Student: The target is the bacterial pleckstrin homology domain-containing protein from Tenacibaculum: MYGNSQSKVKISDNKVIIFGMYGLELPISNIENIQLSDTIPEIITKTNGFNSGNVKKGYFDLKYFGESHLLINSGNPPYLIISAKNAKKVILNLENAKETKRLFNEIKKQLSL

The starting nanobody, numbered sequentially along its chain, is: QVQLQESGGGLVQAGGSLRLSCAASGRTSSLYNMGWFRQAPGKEREFVAAINLRGGETYDADSVKGRFAISRDNAKNTVYLQMNSLKPEDTAVYYCAALEGPGGYDGEPPKEYWGQGTQVTVSS

Computed backbone of the complex, before any changes:
């Protein structure tokens, strides 16, 4: 039995930082909107990245959203969706809902400052 | 442009070890991550391990955790994959990959580069 590799996440230096081969460094000042969703649009194709079971990381063409940056660590909703200037739409979750919601709230707190 | 050249593949018996090398050449100062993927016949390419070239953090797929270790030399243009306790299911072509940056800096995915691959065959 093997487990899923989970992205490490850090909010530092006014950036959301998600570690990994296809990671993210996103200035908080560039974030225009965040939301939680129980679903994501259908993945049409993988353009650059990897898809291993419930783990999807890299760039994928999604129905409705177009090319998006996925940092999906589990099959467990909700998904955090980030819209930002100068970046693809980011879709991420963590191992469980509690962790994903905690991250959402942390980012939302930074946006209100 | 960046070019990546893998070496170190070969035939090894189960339980054995191999060390893969990936040498980067060209405009390497822009590289942010380097890593290894593998592809067995009839299967999709899968992530194996990566290292961040700025801070040195490493990332491993669960399937190789504790058996494989990625590292780099201090000259910074070569990364290594030490593969221990090899199993027949590790048989694949191993590809070196490099990315010029994280996502989030502009509206384009980071530029990525791939090597030609090196065969690893693990016999039972």
């Amino acid at each position: 039995m093997y487990g899923n590799s989970q992205s490490k996440v850090k909010i530092s230096d006014n950036k959301v930082i998600i570690f990994g081969m296809y990671g993210l460094e996103l200035p908080i000042s560039n974030i225009e909107n965040i939301q939680l969703s129980d679903t994501i649009p259908e993945i049409i194709t993988k353009t650059n990245g990897f898809n291993s079971g419930n783990v999807k990381k890299g760039y994928f063409d999604l129905k409705y959203f177009g090319e998006s940056h996925l940092l999906i660590n589990s099959g467990n909703p909700p998904y955090l969706i980030i819209s930002a200037k100068n970046a693809k739409k980011v879709i991420l979750n963590l191992e469980n809902a509690k962790e994903t919601k905690r991250l959402f709230n942390e980012i939302k707190k930074q946006l209100s400052l | 442009q960046v070019q990546l050249q893998e070496s170190g593949g070969g035939l090894v018996q189960a339980g054995g070890s191999l060390r893969l090398s990936c040498a980067a050449s060209g405009r390497t100062s822009s590289l942010y991550n380097m890593g290894w993927f593998r592809q067995a016949p009839g299967k999709e390419r899968e992530f194996v391990a990566a290292i961040n070239l700025r801070g040195g953090e490493t990332y491993d797929a669960d399937s190789v955790k504790g058996r494989f270790a990625i590292s780099r030399d201090n000259a910074k243009n070569t990364v290594y994959l030490q593969m221990n306790s090899l199993k027949p299911e590790d048989t694949a072509v191993y590809y070196c990959a490099a990315l010029e940056g994280p996502g989030g800096y502009d509206g384009e995915p980071p530029k990525e580069y791939w090597g030609q691959g090196t065969q690893v065959t693990v016999s039972s």

Tutor: All structures and outcomes here come from a prediction model rather than measurement, and real binding may differ.

Student: Would the nanobody bind better or worse after p.Asn33His?

Tutor: Worse, by the prediction. Asn33 in CDR1 hydrogen-bonds to the backbone of target Gly20 and Met21. Histidine rests against both but makes neither bond, probably because its ring cannot match the amide's geometry.

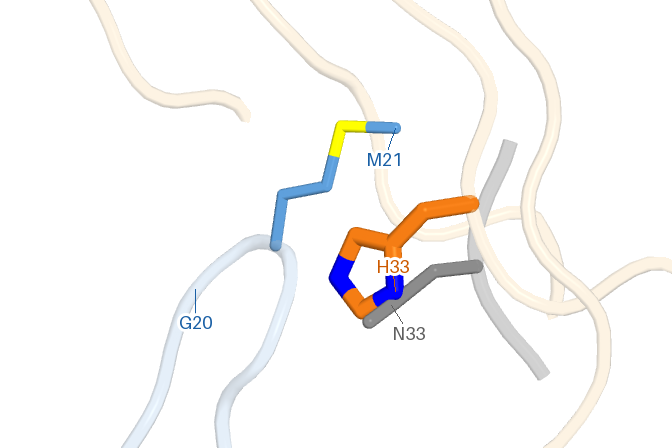
p.Asn33His beside target Gly20 and Met21, with the old side chain gray, the new one orange and target residues blue. Each close-up shows one of several predicted models, with close polar atoms joined by dashes; the text counts only contacts that most of the models share.

Student: Suppose someone swaps in p.Asp106Tyr. Is that an upgrade?

Tutor: No, a large predicted downgrade. Asp106 in CDR3 pairs backbone to backbone with target Asn86. Tyrosine leans on that residue and hydrogen-bonds to target Asn30, but the pairing disappears, suggesting that loop placement matters more than added surface.

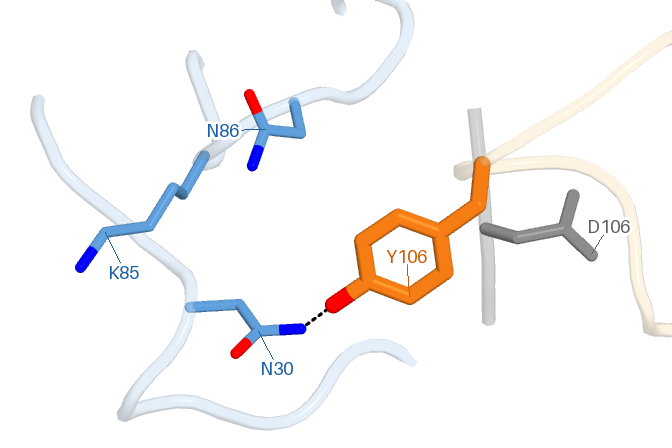
p.Asp106Tyr with target Asn30, Lys85 and Asn86.

Student: If I drop p.Asn33Asp + p.Tyr59Lys from the panel, do I miss a better binder?

Tutor: No, predicted binding declines sharply, and the model cannot place the binder reliably. The mutations put charges where Asn33 bonds to the target backbone and CDR2's Tyr59 covers target Phe19 and Gly20. Either could be responsible.

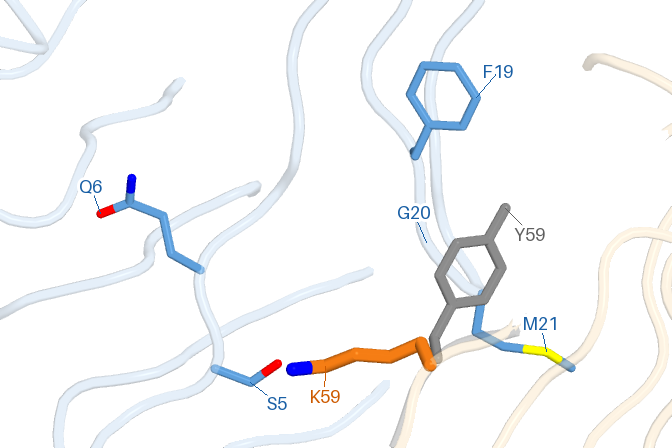
p.Tyr59Lys, overlaid on the parent's pose, near target Phe19, Gly20 and Met21.

Student: Is the p.Asn33Phe variant a weaker or stronger partner?

Tutor: Much weaker, the model suggests, with no dependable binding mode. Phenylalanine cannot replace asparagine's hydrogen bonds and may be too bulky beside target Gly20 and Met21.

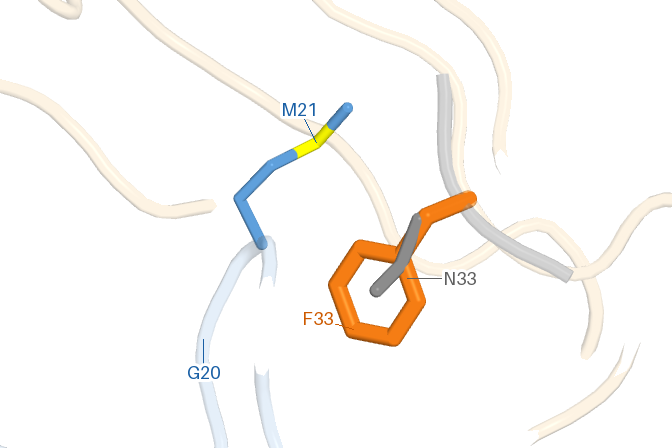
p.Asn33Phe, overlaid on the parent's pose, beside target Gly20 and Met21.

Student: Rate p.Glu57Ile + p.Glu112Ile as positive, negative or null for affinity.

Tutor: Strongly negative, as computed. In CDR2, Ile57 lies against target Phe19 as glutamate does. In CDR3, Ile112 touches target Tyr22 but gives up Glu112's hydrogen bond to it and its contact with target Asn48. Losing that bond or either negative charge may hurt, but this step cannot separate them.

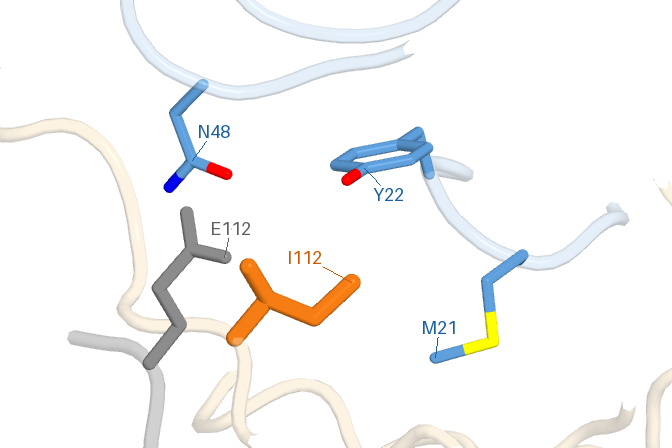
p.Glu112Ile with target Met21, Tyr22 and Asn48.

Student: Should p.Tyr32His be considered a downgrade from the parent?

Tutor: Yes, a predicted downgrade. Tyr32 in CDR1 rests on target Glu25 and hydrogen-bonds to it. Histidine only grazes that residue, probably because it is too short.

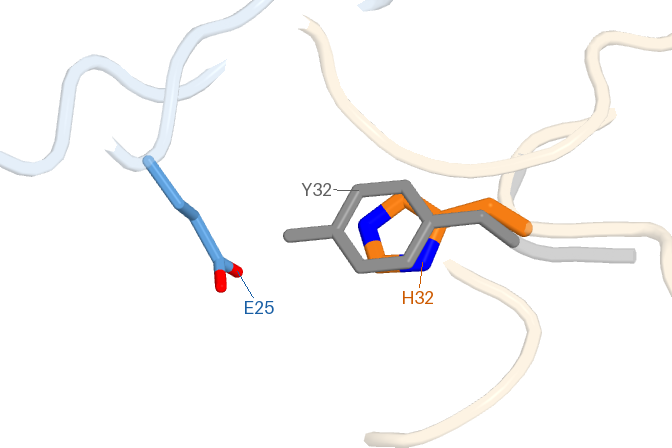
p.Tyr32His beside target Glu25.

Student: Does binding get better or worse with p.Tyr59Asp + p.Leu99Pro?

Tutor: Far worse, in the model. Asp59 forms a salt bridge with target Lys57 and touches target Ser5, but leaves Phe19 and Gly20. In CDR3, Leu99 contacts target Met21 and Tyr22, whereas proline reaches only Met21. Both mutations sacrifice hydrophobic contact, which the salt bridge apparently cannot repay.

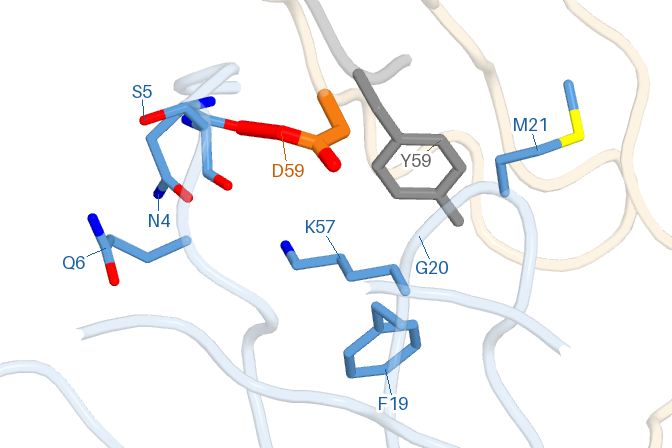
p.Tyr59Asp with target Ser5, Phe19, Gly20 and Lys57.

Student: Would swapping in p.Tyr59Phe + p.Glu112Tyr be an upgrade?

Tutor: No, a large predicted downgrade, with no convincing placement on the target. The binder's position 59 loses only a hydroxyl, while 112 trades the carboxylate that bonds to target Tyr22 for a bulky ring. The latter is more drastic, but neither is isolated here.

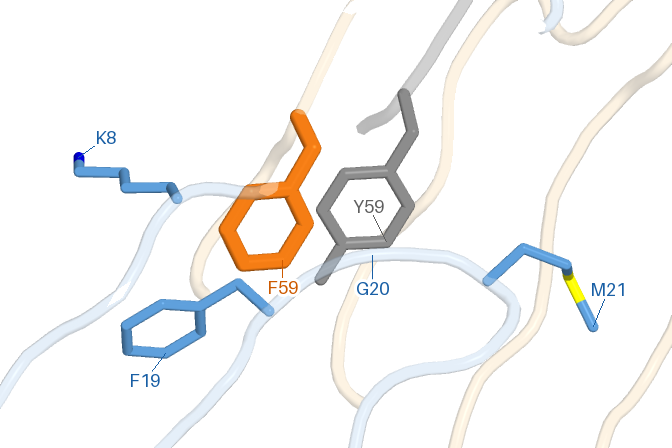
p.Tyr59Phe near target Lys8, Phe19, Gly20 and Met21.

Student: I'm tempted to drop p.Tyr59Ile. Would I miss a better binder?

Tutor: Yes, keep it; it is predicted to bind better and becomes the parent. Isoleucine retains tyrosine's contacts with target Phe19 and Gly20 and adds Gln6, Ser7 and Lys8. Binder Asp62 also meets target Gln6. A compact, branched side chain seems to let the target's N-terminal stretch settle closer.

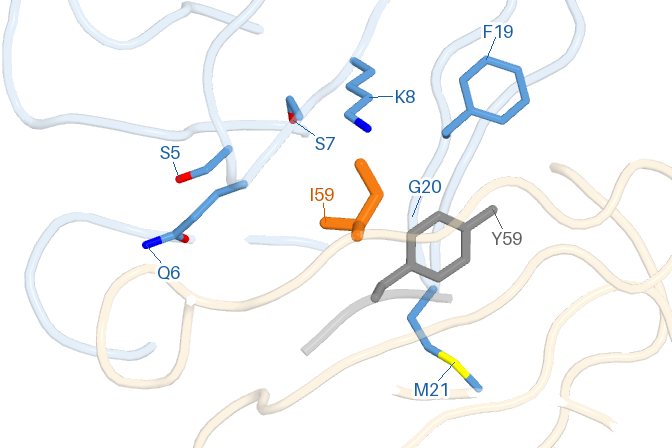
p.Tyr59Ile with target Gln6, Ser7, Lys8, Phe19 and Gly20.

Student: Does p.Glu57Lys make that parent a weaker or stronger partner?

Tutor: Much weaker, by the prediction. In this parent, Glu57 forms a salt bridge with target Lys8. Lysine still lies against target Phe19 but loses the bridge and probably repels Lys8. Binder Ile59 and Asp62 also let go of target Gln6.

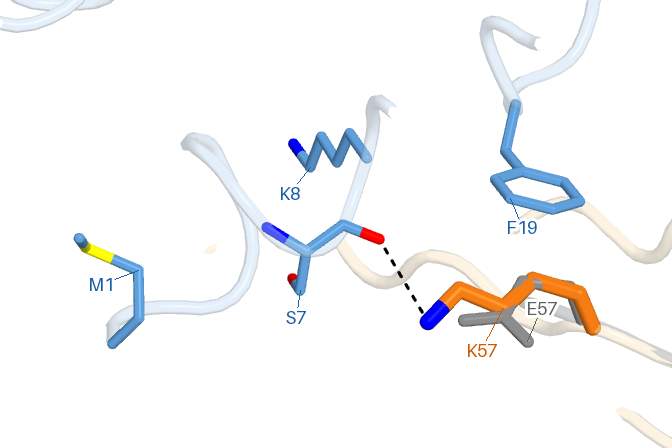
p.Glu57Lys with target Lys8 and Phe19.

Student: Is p.Leu99Lys + p.Gly104Ser positive, negative or null for affinity?

Tutor: Strongly negative in the model, which finds no trustworthy arrangement. Lysine brings a charge to leucine's spot against target Met21 and Tyr22. Gly104 in CDR3 only skims the target around Glu25 and Asn86, though serine could alter the loop's shape. Their shares are unknown.

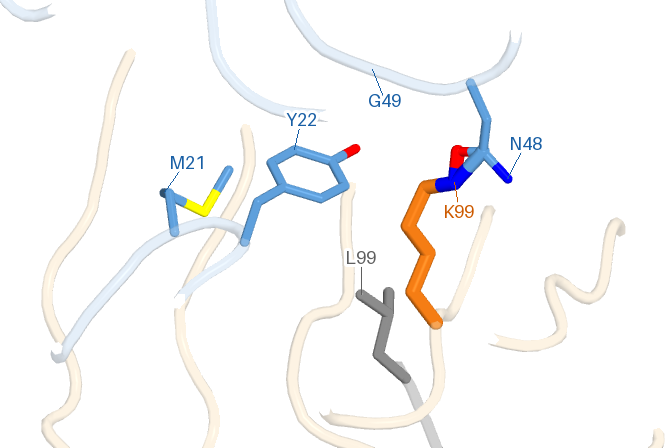
p.Leu99Lys near target Met21, Tyr22 and Asn48.

Student: Does p.Gly35Arg + p.Leu99Gly count as a downgrade?

Tutor: Yes, a large predicted one, and the binder's placement is uncertain. Gly35 in CDR1 just brushes target Met21, so arginine may crowd it. Glycine at 99 removes the side chain covering target Met21 and Tyr22. Either could disrupt this patch.

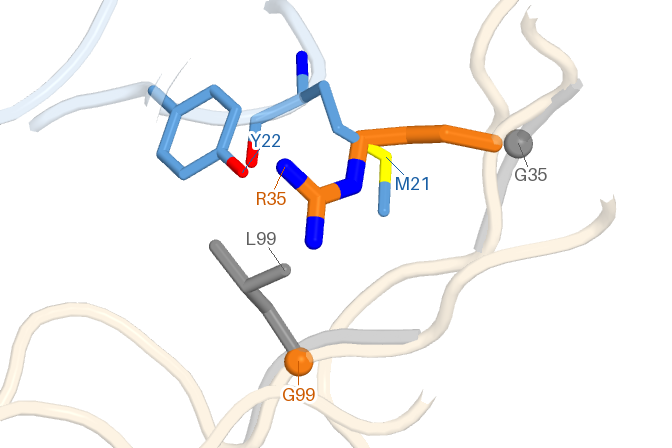
p.Gly35Arg + p.Leu99Gly, overlaid on the parent's pose, beside target Met21 and Tyr22.

Student: Would the nanobody bind better or worse after p.Leu99Phe?

Tutor: Far worse, as modelled, again without a reliable complex. Phenylalanine is hydrophobic too, so this single mutation suggests that the space beside target Met21 and Tyr22 needs leucine's size and shape as well.

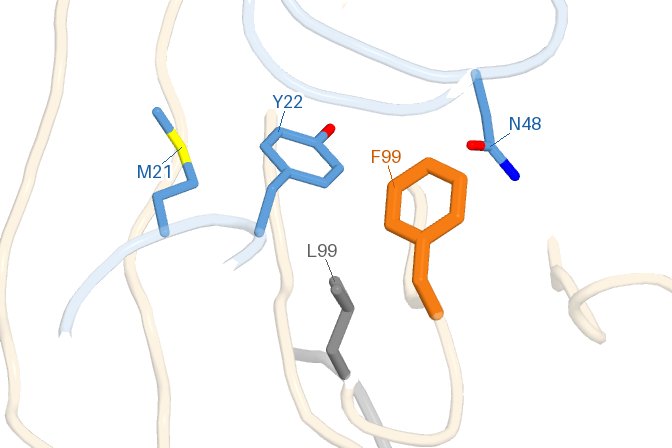
p.Leu99Phe with target Met21, Tyr22 and Asn48.

Student: Suppose we swap in p.Tyr105Ala + p.Gly107Ser. Is that an upgrade?

Tutor: Yes, a predicted upgrade, and both CDR3 mutations join the parent. Tyr105 hydrogen-bonds to target Lys15 and Glu25 and touches Pro27, while alanine makes no lasting contact. Ser107 keeps glycine's backbone bond to target Lys88 but loses the one to Asn86. These losses don't explain the gain, and neither mutation can be credited alone.

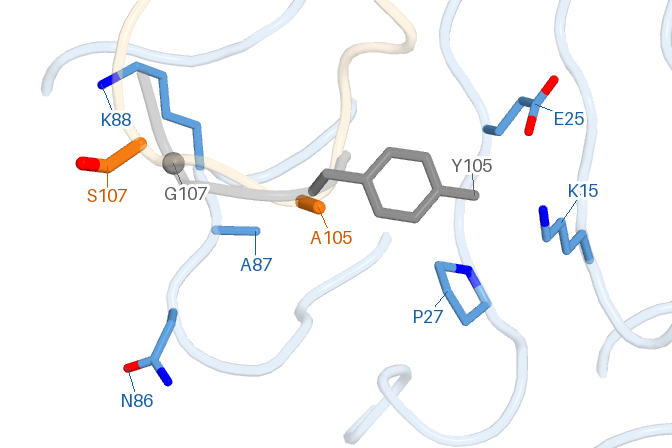
p.Tyr105Ala + p.Gly107Ser with target Lys15, Glu25, Pro27, Asn86 and Lys88.

Student: Would dropping p.Ile59Lys + p.Gly104Arg mean missing a better binder?

Tutor: No, drop it; predicted binding falls steeply. Lys59 hydrogen-bonds to target Asn73 and the Gln6 backbone, but abandons isoleucine's packing and approaches target Lys57, a like charge. Arg104, like glycine, hardly engages the target. Lost packing and repulsion are plausible causes, though arginine may contribute.

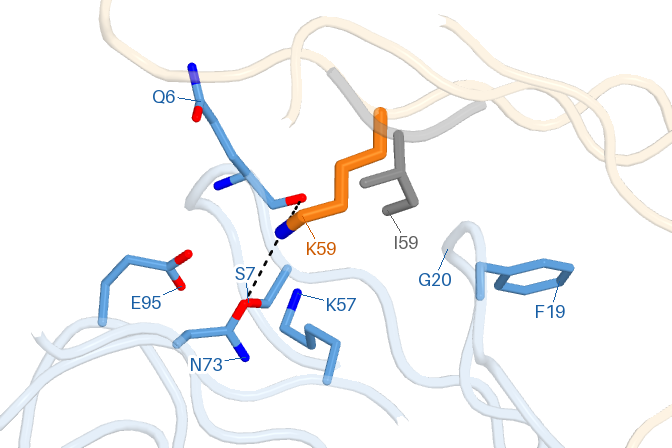
p.Ile59Lys with target Gln6, Phe19, Gly20, Lys57 and Asn73.

Student: Is the p.Arg54Lys variant a weaker or stronger partner?

Tutor: Neither, by the prediction, so the parent keeps arginine. Both side chains at this CDR2 position form a salt bridge with target Glu25 while sitting near the like charge of target Lys15. The balance seems unchanged.

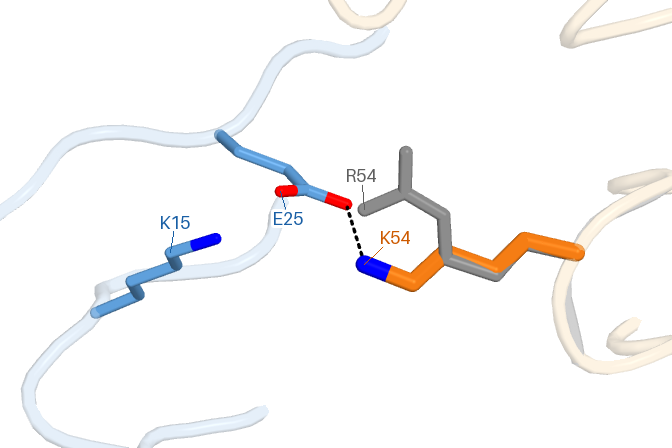
p.Arg54Lys with target Lys15 and Glu25.

Student: Rate p.Asn33Asp on its own: positive, negative or null?

Tutor: Strongly negative for predicted affinity. Aspartate still touches target Met21, but the bonds to the Gly20 and Met21 backbone vanish. It matches asparagine in size yet cannot donate hydrogen bonds. With the histidine and phenylalanine results, that points to the amide itself.

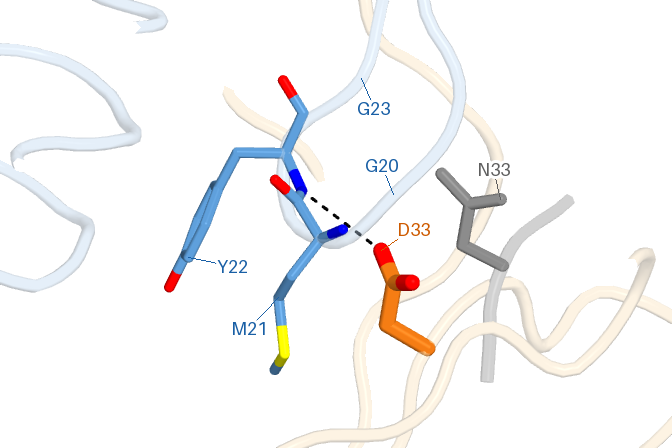
p.Asn33Asp with target Gly20, Met21, Tyr22 and Gly23.

Student: Should we regard p.Tyr32Phe as a downgrade?

Tutor: Yes, a downgrade in the model. Without the hydroxyl, the ring loses both its bond and its packing with target Glu25, and merely grazes Gly23. Taken with the histidine result, this suggests the position needs both reach and a hydrogen-bond donor.

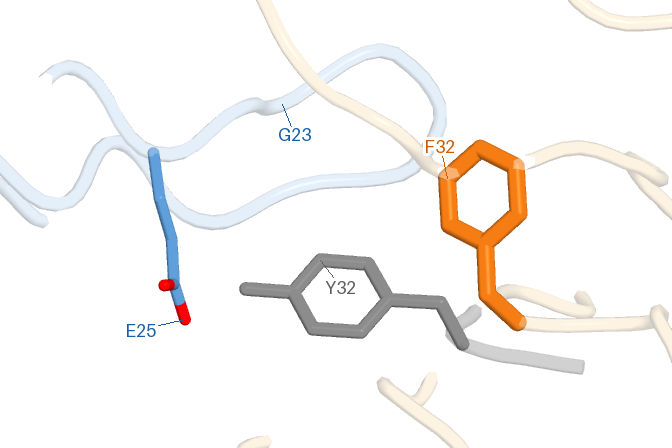
p.Tyr32Phe with target Gly23 and Glu25.

Student: Is binding better or worse after p.Asn52Asp?

Tutor: Far worse, the model predicts. Asn52 in CDR2 rests on target Phe19, which aspartate scarcely reaches. Binder Tyr32 also loses target Glu25, and binder Ile59 loses target Gly20. A negative charge beside the aromatic ring probably unsettles the neighboring contacts.

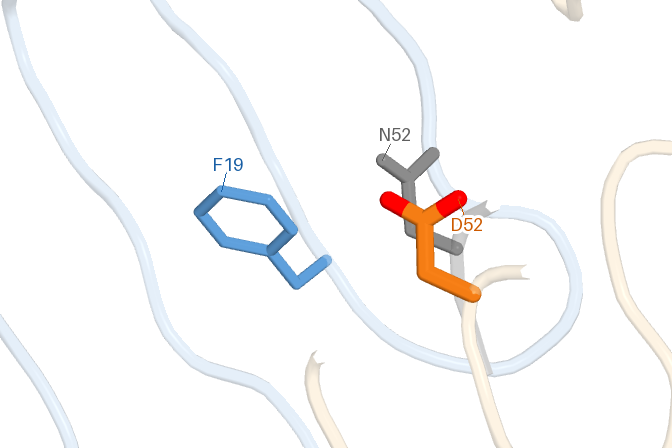
p.Asn52Asp beside target Phe19.

Student: Which design comes out best overall?

Tutor: The one carrying p.Tyr59Ile + p.Tyr105Ala + p.Gly107Ser, predicted to bind far better than the start, with a confidently modelled interface.

Its sequence is: QVQLQESGGGLVQAGGSLRLSCAASGRTSSLYNMGWFRQAPGKEREFVAAINLRGGETIDADSVKGRFAISRDNAKNTVYLQMNSLKPEDTAVYYCAALEGPGGADSEPPKEYWGQGTQVTVSS

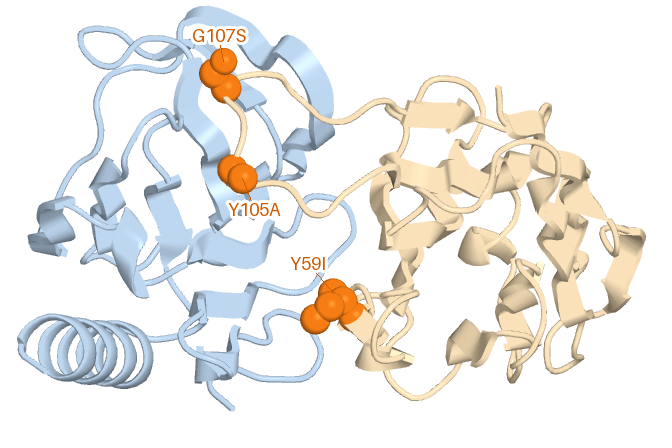
The whole final complex, with the target pale blue, the binder pale orange and side chains that differ from the start as orange spheres.

Student: What does this target want from a binder?

Tutor: The predictions favor a close fit around the target loop from Phe19 to Tyr22. On the binder, that means an amide at 33 to bond with the loop's backbone, leucine at 99 against Met21 and Tyr22, and neutral asparagine at 52 against Phe19. Compact, hydrophobic isoleucine at 59 joins that loop to the target's N-terminal stretch. Framework Phe37 and Phe47 rest on target Phe50, though no step probes them.

Around this core, the model favors an acid at binder position 57 for target Lys8, and Tyr32's hydroxyl for target Glu25, which either arginine or lysine at 54 can also engage. Glu112, bonded to target Tyr22 and Asn48, looks worth keeping, though it changes only alongside other mutations. Ala105 and Ser107 are favored as a pair.

The predictions argue against rings at binder positions 33, 99 and 106, aspartate at 33 or 52, and lysine at 57. Charges at 59 also fare poorly, although only in double mutants. New polar contacts at the edge do not appear to make up for lost backbone bonds or packing.